# Nanobody mutations against a NIPSNAP domain-containing protein

The target was a NIPSNAP domain-containing protein from Acidimicrobiia.

Target sequence: MVRMVRKAQVDSSDVARVRAWIERYTGYMAAADPEQVTVTSWMEAYGSYGQVYWMIDAPSLAVLDEFLERLPAEEGYREILKAGSELFVSGQTSDLLLKEV

Starting nanobody, numbered sequentially along the chain: EVQLVESGGGVVQPGGSLRLSCAASGFLSSYTYLYWYRQAAGIERELIARIQNEESIFYVDSVKGRFTISRDNSENTMYLQMNSLRAEDTGLYYCAKGYSGFPGEPPFKIWGQGTLVTVSS

Here is the predicted structure of the unmutated complex.
Amino acid sequence: MVRMVRKAQVDSSDVARVRAWIERYTGYMAAADPEQVTVTSWMEAYGSYGQVYWMIDAPSLAVLDEFLERLPAEEGYREILKAGSELFVSGQTSDLLLKEV
Amino acid sequence: EVQLVESGGGVVQPGGSLRLSCAASGFLSSYTYLYWYRQAAGIERELIARIQNEESIFYVDSVKGRFTISRDNSENTMYLQMNSLRAEDTGLYYCAKGYSGFPGEPPFKIWGQGTLVTVSS
Repeated sequence: MVRMVRKAQVDSSDVARVRAWIERYTGYMAAADPEQVTVTSWMEAYGSYGQVYWMIDAPSLAVLDEFLERLPAEEGYREILKAGSELFVSGQTSDLLLKEV
Repeated sequence: EVQLVESGGGVVQPGGSLRLSCAASGFLSSYTYLYWYRQAAGIERELIARIQNEESIFYVDSVKGRFTISRDNSENTMYLQMNSLRAEDTGLYYCAKGYSGFPGEPPFKIWGQGTLVTVSS
């Protein structure tokens, strides 16, 4: 199993718009390959305000790579990315790739 | 496993040319960002060129006009043509890929092992 942890800092006071975007983005990815890839989103309960985390779980690096390569080819995904412009702090997005031990 | 493998490094005189290649395992979509970085001794890796497609190419000032980045998706390969090489271009050259999966610049990159370029007289 591999897990990609994507972290981003919210950069908008429009809480409803941010929440709607997170749900849309997370839901799109979660529906793309539900047999192999699990996608969930999280915020810190007691930590930094506005930090959002995505957990993207796949059985292997090869499955994760194909999943990440295919999504941008879909117009619906690209429209979601465009709608999310300016919602997050530029330069404060990071991904961490983990392997199960 | 996903792999990037660089080749084409070597020893060349100042003013000379080299062509680096980066071969990727698996499919490269036209939306994947591809990068060349270099690392001189004692310095952190620095970005030198980036390509998403022919209309989305970036070069740092120090290589502009001397280096040309390109990609051939049918061969899953990226290239760096390096002309007018200088001693300060000496270093380990890495290719990397980043997915177009979040608004803005891809935060995650998969790296190759590097190929050594030495520019000396």

All structures and binding effects described here came from computation, and none was measured.

## Step 1: p.Leu28Asp and p.Tyr99Arg

Carrying p.Leu28Asp and p.Tyr99Arg, the binder was predicted to bind far less readily than the starting design. Its Leu28, in CDR1, had only grazed target Glu69, whereas Tyr99, in CDR3, had hydrogen-bonded to target Asp65 and lain along the helix bearing Leu68 and Glu69. The variant could not be placed reliably, so the loss could not be traced to either mutation. Both were dropped.

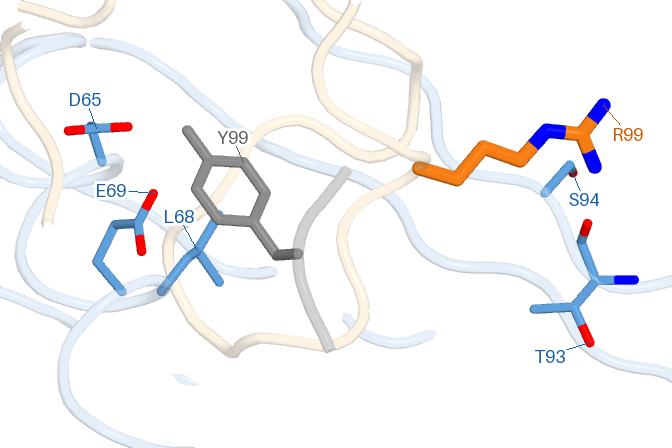
The p.Tyr99Arg mutation overlaid on the earlier pose, with the old side chain gray, the new one orange, and target Asp65, Leu68 and Glu69 blue. Only one of the repeated predictions is pictured each time, with dashes for its possible hydrogen bonds; the text follows the consensus of the predictions, so the two can differ.

## Step 2: p.Ser100Leu

Following p.Ser100Leu, the complex showed improved predicted binding. The CDR3 serine had touched target Pro72; leucine kept that contact and also reached target Leu81. The larger, nonpolar side chain probably covered more of this hydrophobic helical surface. This variant became the working design.

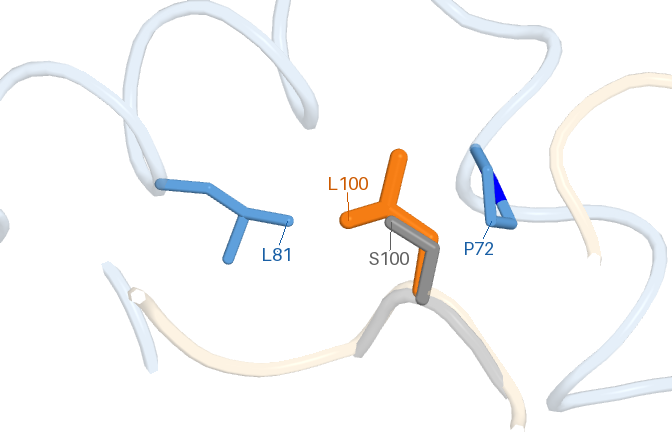
The p.Ser100Leu mutation beside target Pro72 and Leu81.

## Step 3: p.Lys97Tyr and p.Pro107Glu

Under p.Lys97Tyr and p.Pro107Glu, both in CDR3, computed affinity fell steeply. Binder Lys97 had formed salt bridges with target Asp65 and Glu69, and binder Pro107 had rested against target Thr93, Ser94 and Asp95. No dependable pose emerged. Removing a paired positive charge and placing an acid near Asp95 were both plausible causes, and neither mutation was kept.

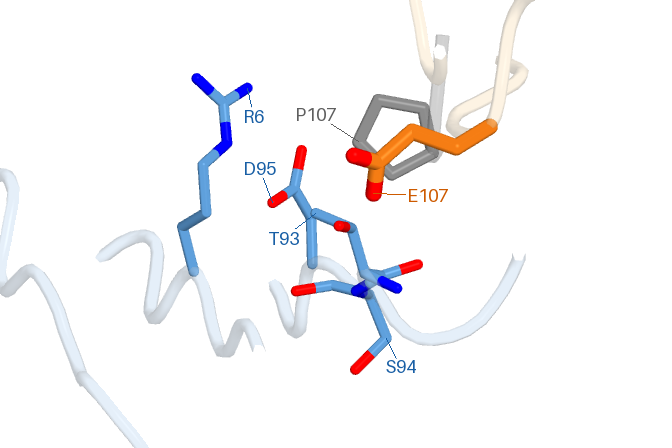
The p.Pro107Glu mutation overlaid on the earlier pose, with target Arg6, Thr93, Ser94 and Asp95.

## Step 4: p.Pro103Leu

In the p.Pro103Leu mutant, predicted binding was diminished. The CDR3 proline had contacted target Trp21, Leu81, Gly84 and Ser85; leucine lay against Ser85, Phe88 and Thr93. Binder Gly101 also lost its backbone hydrogen bonds to target Arg6, Tyr25 and Tyr77, suggesting that the rigid proline had held the loop in position to make them. The working design kept Pro103.

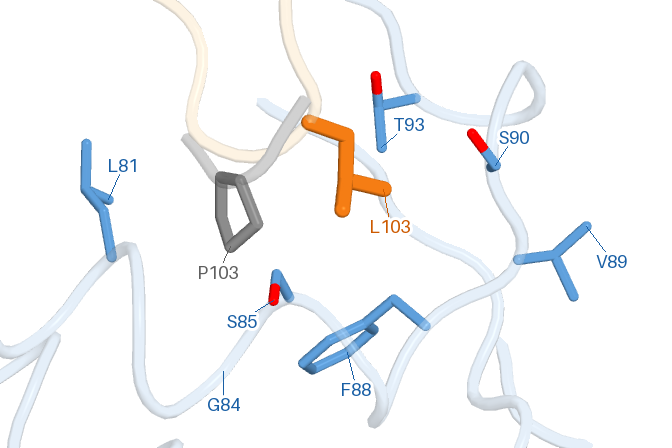
The p.Pro103Leu mutation with target Leu81, Gly84, Ser85, Phe88 and Thr93.

## Step 5: p.Pro107Ser

With p.Pro107Ser, the binder was expected to engage the target less readily. Serine kept proline's contact with target Ser94 and hydrogen-bonded to the Asp95 backbone, but gave up the packing against Thr93 and Asp95. Hydrogen bonds also disappeared between binder Gly101 and target Arg6 and Tyr25, and between binder Tyr31 and target Arg78. The new bond apparently did not repay these losses, and the mutation was set aside.

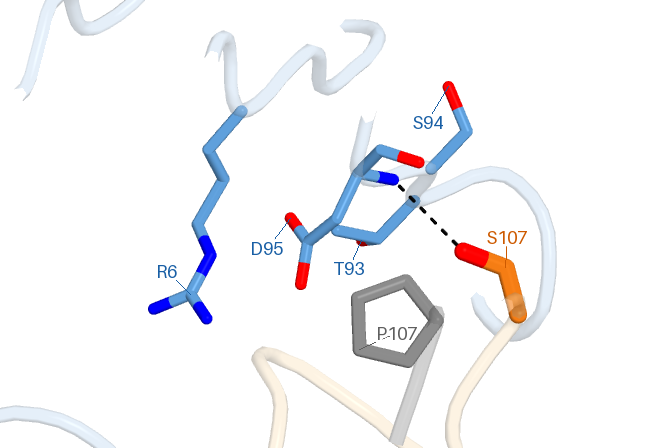
The p.Pro107Ser mutation near target Arg6, Thr93, Ser94 and Asp95.

## Step 6: p.Phe102Leu

Following p.Phe102Leu, the modelled complex showed impaired binding. The CDR3 phenylalanine had occupied an aromatic-rich pocket formed by target Arg6, Ala8, Trp21, Tyr25, Trp54, Phe88 and Thr93. Leucine no longer reached Ala8 or Phe88, and binder Gly101 lost its hydrogen bonds to target Arg6 and Tyr77. In this version of the loop, the smaller side chain seemed to fill the pocket less well. The working design was unchanged.

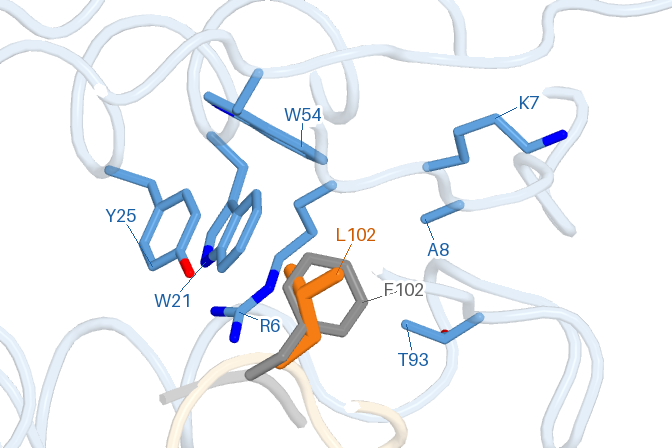
The p.Phe102Leu mutation among target Arg6, Ala8, Trp21, Tyr25 and Trp54.

## Step 7: p.Phe102Leu and p.Pro107Thr

Under p.Phe102Leu and p.Pro107Thr together, predicted affinity moved upward. Binder Leu102 made the same contacts as in step 6, while Thr107 touched target Ser94 and hydrogen-bonded to the Asp95 backbone. Binder Gly101 lost its bonds to target Arg6, Tyr25 and Tyr77, but the backbone of binder Pro103 gained one to target Thr93.

Threonine was the only difference from step 6, so it helped when Leu102 was present. Its own contacts did not explain why, since serine had made the same ones in step 5. The pair may have let the loop settle differently. Both mutations joined Leu100 in the working design.

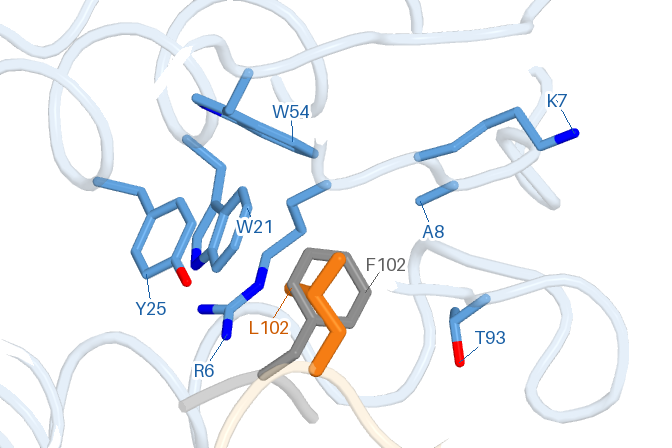
The p.Phe102Leu mutation in the paired variant, with target Arg6, Trp21, Tyr25, Trp54 and Thr93.

## Step 8: p.Leu102Phe and p.Lys109Leu

In the mutant combining p.Leu102Phe and p.Lys109Leu, computed binding was diminished. The restored phenylalanine reached target Ala8 and Phe88 but lacked leucine's contacts with Arg6, Tyr25 and Trp54, and binder Pro103 lost its bond to target Thr93. Binder position 109, also in CDR3, made no lasting contact with either side chain. The ring may have fitted the altered loop poorly, although an indirect effect of Leu109 could not be excluded. Neither mutation was retained.

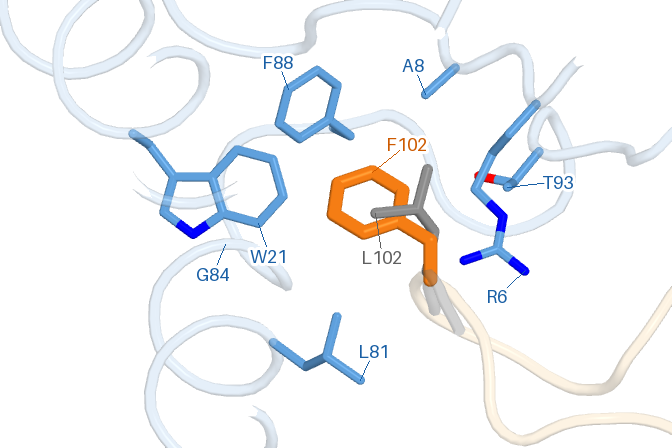
The p.Leu102Phe mutation with target Arg6, Ala8, Trp21, Phe88 and Thr93.

## Step 9: p.Tyr31Arg and p.Thr107Leu

Bearing p.Tyr31Arg and p.Thr107Leu, the binder was predicted to bind much less readily. Its CDR1 Tyr31 had leaned on target Pro72 and Arg78 and hydrogen-bonded to the latter. Arginine there might have repelled Arg78, while leucine at binder position 107 lacked a hydroxyl for the target Asp95 backbone. Without a trustworthy pose, both explanations remained conjecture. The pair was discarded.

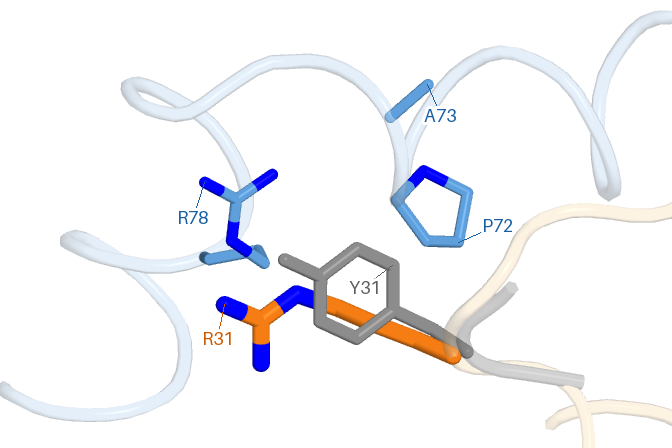
The p.Tyr31Arg mutation overlaid on the earlier pose, with target Pro72, Ala73 and Arg78.

## Step 10: p.Glu105Gln

Following p.Glu105Gln, the complex showed essentially unchanged predicted binding. The CDR3 glutamate had made no persistent contact, whereas glutamine touched target Thr93. Binder Ser29 gained a hydrogen bond to target Glu69 as binder Thr107 lost its bond to the target Asp95 backbone, so the changes may have cancelled. Glu105 stayed.

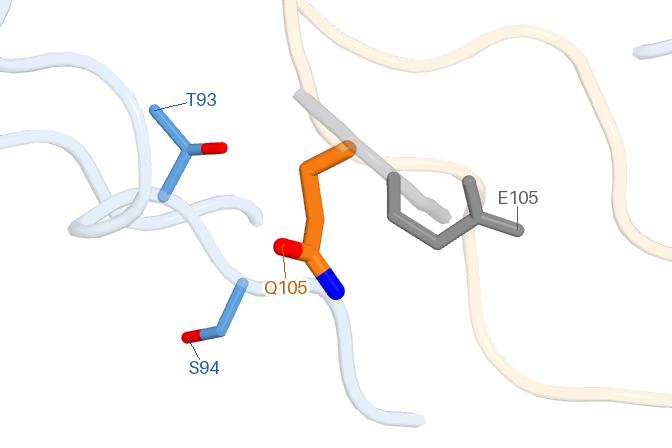
The p.Glu105Gln mutation beside target Thr93 and Ser94.

## Step 11: p.Pro103Leu

Under p.Pro103Leu, now alongside Leu102 and Thr107, modelled affinity rose. Proline had touched target Ser85 and bonded through its backbone to Thr93; leucine lay against Ser85, Phe88 and Thr93. Binder Leu102 exchanged target Thr93 for Phe88, and binder Leu100 left target Leu81 but gained a backbone hydrogen bond to Arg6.

In step 4 this mutation had cost the hydrogen bonds of binder Gly101. Here they were already gone, so the added nonpolar contact probably came at a lower price. Leu103 entered the working design.

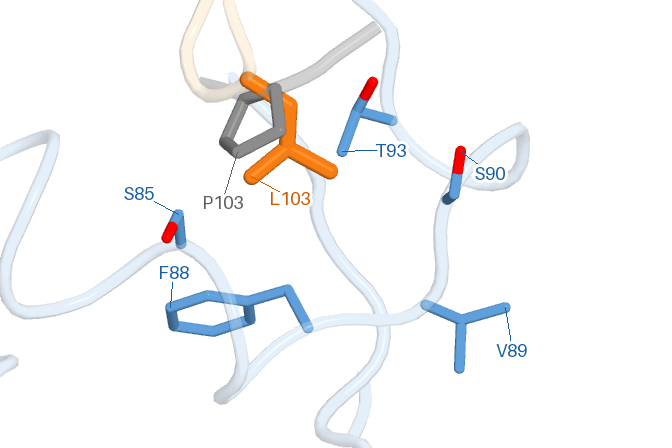
The p.Pro103Leu mutation with target Ser85, Phe88, Val89, Ser90 and Thr93.

## Step 12: p.Leu103Ile

In the p.Leu103Ile mutant, predicted binding was roughly preserved. Isoleucine kept target Thr93 but touched Ser90 in place of Ser85 and Phe88, and binder Phe27 picked up target Ala73. The site appeared to tolerate either branched shape, and the working design retained leucine.

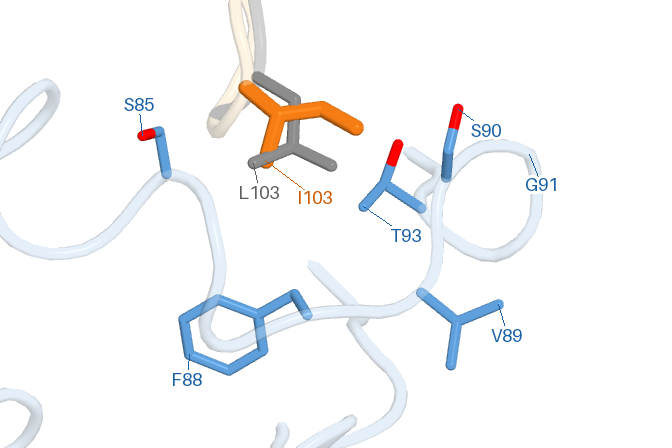
The p.Leu103Ile mutation near target Ser85, Phe88, Ser90 and Thr93.

## Step 13: p.Leu102Pro and p.Glu105Asp

With p.Leu102Pro and p.Glu105Asp, the binder was expected to bind far less readily. Proline touched target Arg6 and Thr93 but lost leucine's contacts with Trp21, Tyr25, Trp54 and Phe88, and binder Leu100 lost its bond to target Arg6. Binder Glu105 had by now been hydrogen-bonding to target Thr93, whereas the shorter aspartate held no stable contact. Vacating the aromatic pocket was the likelier cause, though the mutations were not separated. Both were dropped.

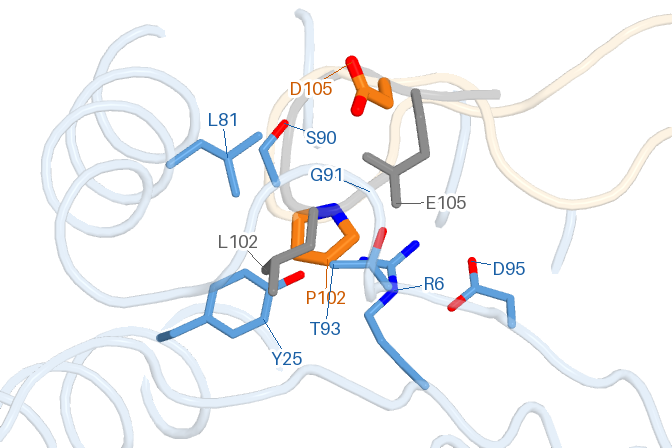
The p.Leu102Pro and p.Glu105Asp mutations with target Arg6, Tyr25, Thr93 and Asp95.

## Step 14: p.Tyr99Lys and p.Phe108Tyr

Following p.Tyr99Lys and p.Phe108Tyr, the complex showed severely impaired computed binding. Lysine formed salt bridges with target Asp65 and Glu69 and still touched Leu68, but tyrosine's close packing against those acids was gone. At binder position 108 in CDR3, tyrosine kept target Met4, Asp95 and Leu97 and lost Leu96. Charge pairing may have been a poor substitute for the ring at 99, or the new hydroxyl may have suited the largely nonpolar strand surface badly. Neither mutation was carried forward.

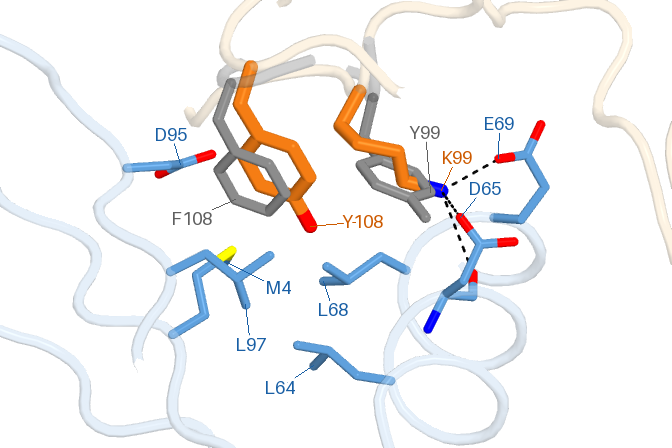
The p.Tyr99Lys and p.Phe108Tyr mutations with target Met4, Asp65, Leu68, Glu69, Asp95 and Leu97.

## Step 15: p.Gly101Asp and p.Leu103Gly

Under p.Gly101Asp and p.Leu103Gly, predicted affinity dropped sharply. Binder Gly101 had only brushed the target, and aspartate put a negative charge close to target Asp95. Glycine at 103 gave up target Ser85 and Phe88 and scarcely reached Thr93. Binder Leu100 and Leu102 also lost their hold on target Arg6. Repulsion and lost packing could each have contributed, and the pair was rejected.

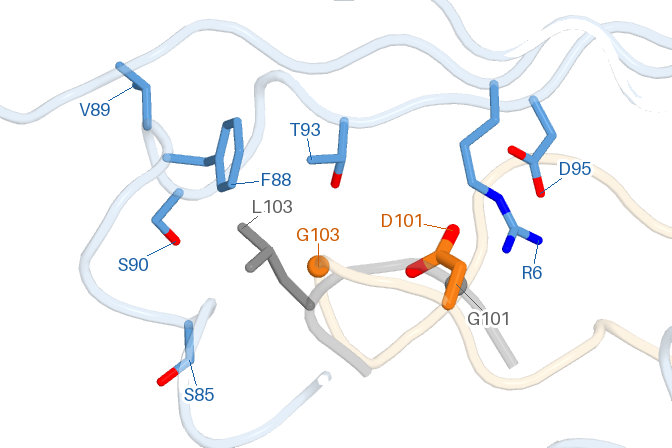
The p.Gly101Asp and p.Leu103Gly mutations with target Arg6, Ser85, Phe88, Thr93 and Asp95.

## Step 16: p.Leu102Trp

In the p.Leu102Trp mutant, modelled binding was greatly diminished. Leucine had nestled among target Arg6, Trp21, Tyr25, Trp54 and Phe88, but the variant had no well-defined bound position. Tryptophan was probably too bulky for the pocket with this loop, and Leu102 remained.

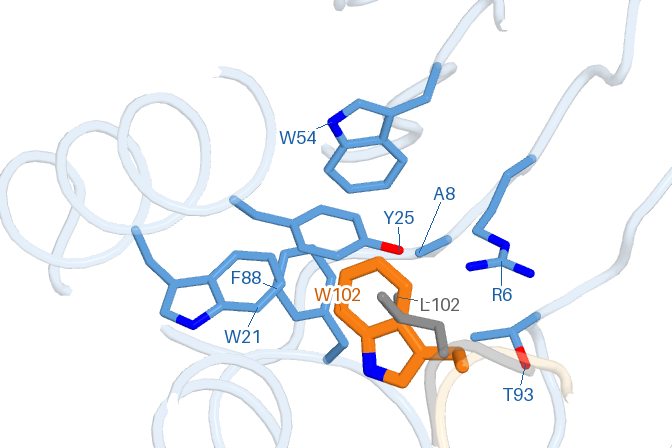
The p.Leu102Trp mutation with target Arg6, Trp21, Tyr25, Trp54 and Phe88.

## The design with p.Ser100Leu, p.Phe102Leu, p.Pro103Leu and p.Pro107Thr

The best design was the one reached in step 11. It was predicted to bind far better than the starting nanobody, with a confidently modelled interface.

Final sequence: EVQLVESGGGVVQPGGSLRLSCAASGFLSSYTYLYWYRQAAGIERELIARIQNEESIFYVDSVKGRFTISRDNSENTMYLQMNSLRAEDTGLYYCAKGYLGLLGEPTFKIWGQGTLVTVSS

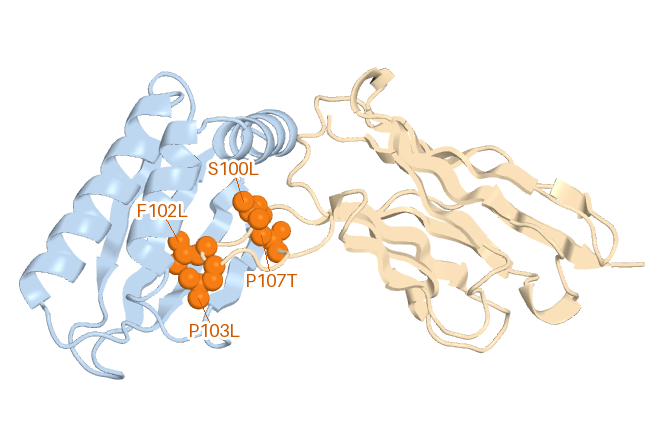
The whole final complex, with the target pale blue, the binder pale orange and the side chains that differ from the start as orange spheres.

## What the predictions favored

On the target helix bearing Asp65 and Glu69, the predictions favored keeping binder Lys97 for salt bridges and Tyr99 for packing and hydrogen bonding, supported by the hydroxyls of Ser29 and Thr32. Binder Tyr31 covered target Pro72 and Arg78, and binder Phe108 covered the target strands around Met4 and Leu97. Positions 31, 97, 99 and 108 were changed only in double mutants, so their individual importance remained an inference.

In the middle of CDR3, the predictions favored leucine at 100 against target Pro72, leucine at 102 in the aromatic pocket when paired with threonine at 107, and then leucine or isoleucine at 103. These preferences depended on one another: Leu102 and Leu103 each lowered predicted binding when introduced singly into the earlier loop. Position 105 accepted glutamate or glutamine where they were compared.

The predictions argued against tryptophan at binder position 102. Less directly, through paired mutations, they also disfavored proline at 102, glycine at 103, acids at 101 or 107 near target Asp95, and positive side chains in place of binder Tyr31 or Tyr99.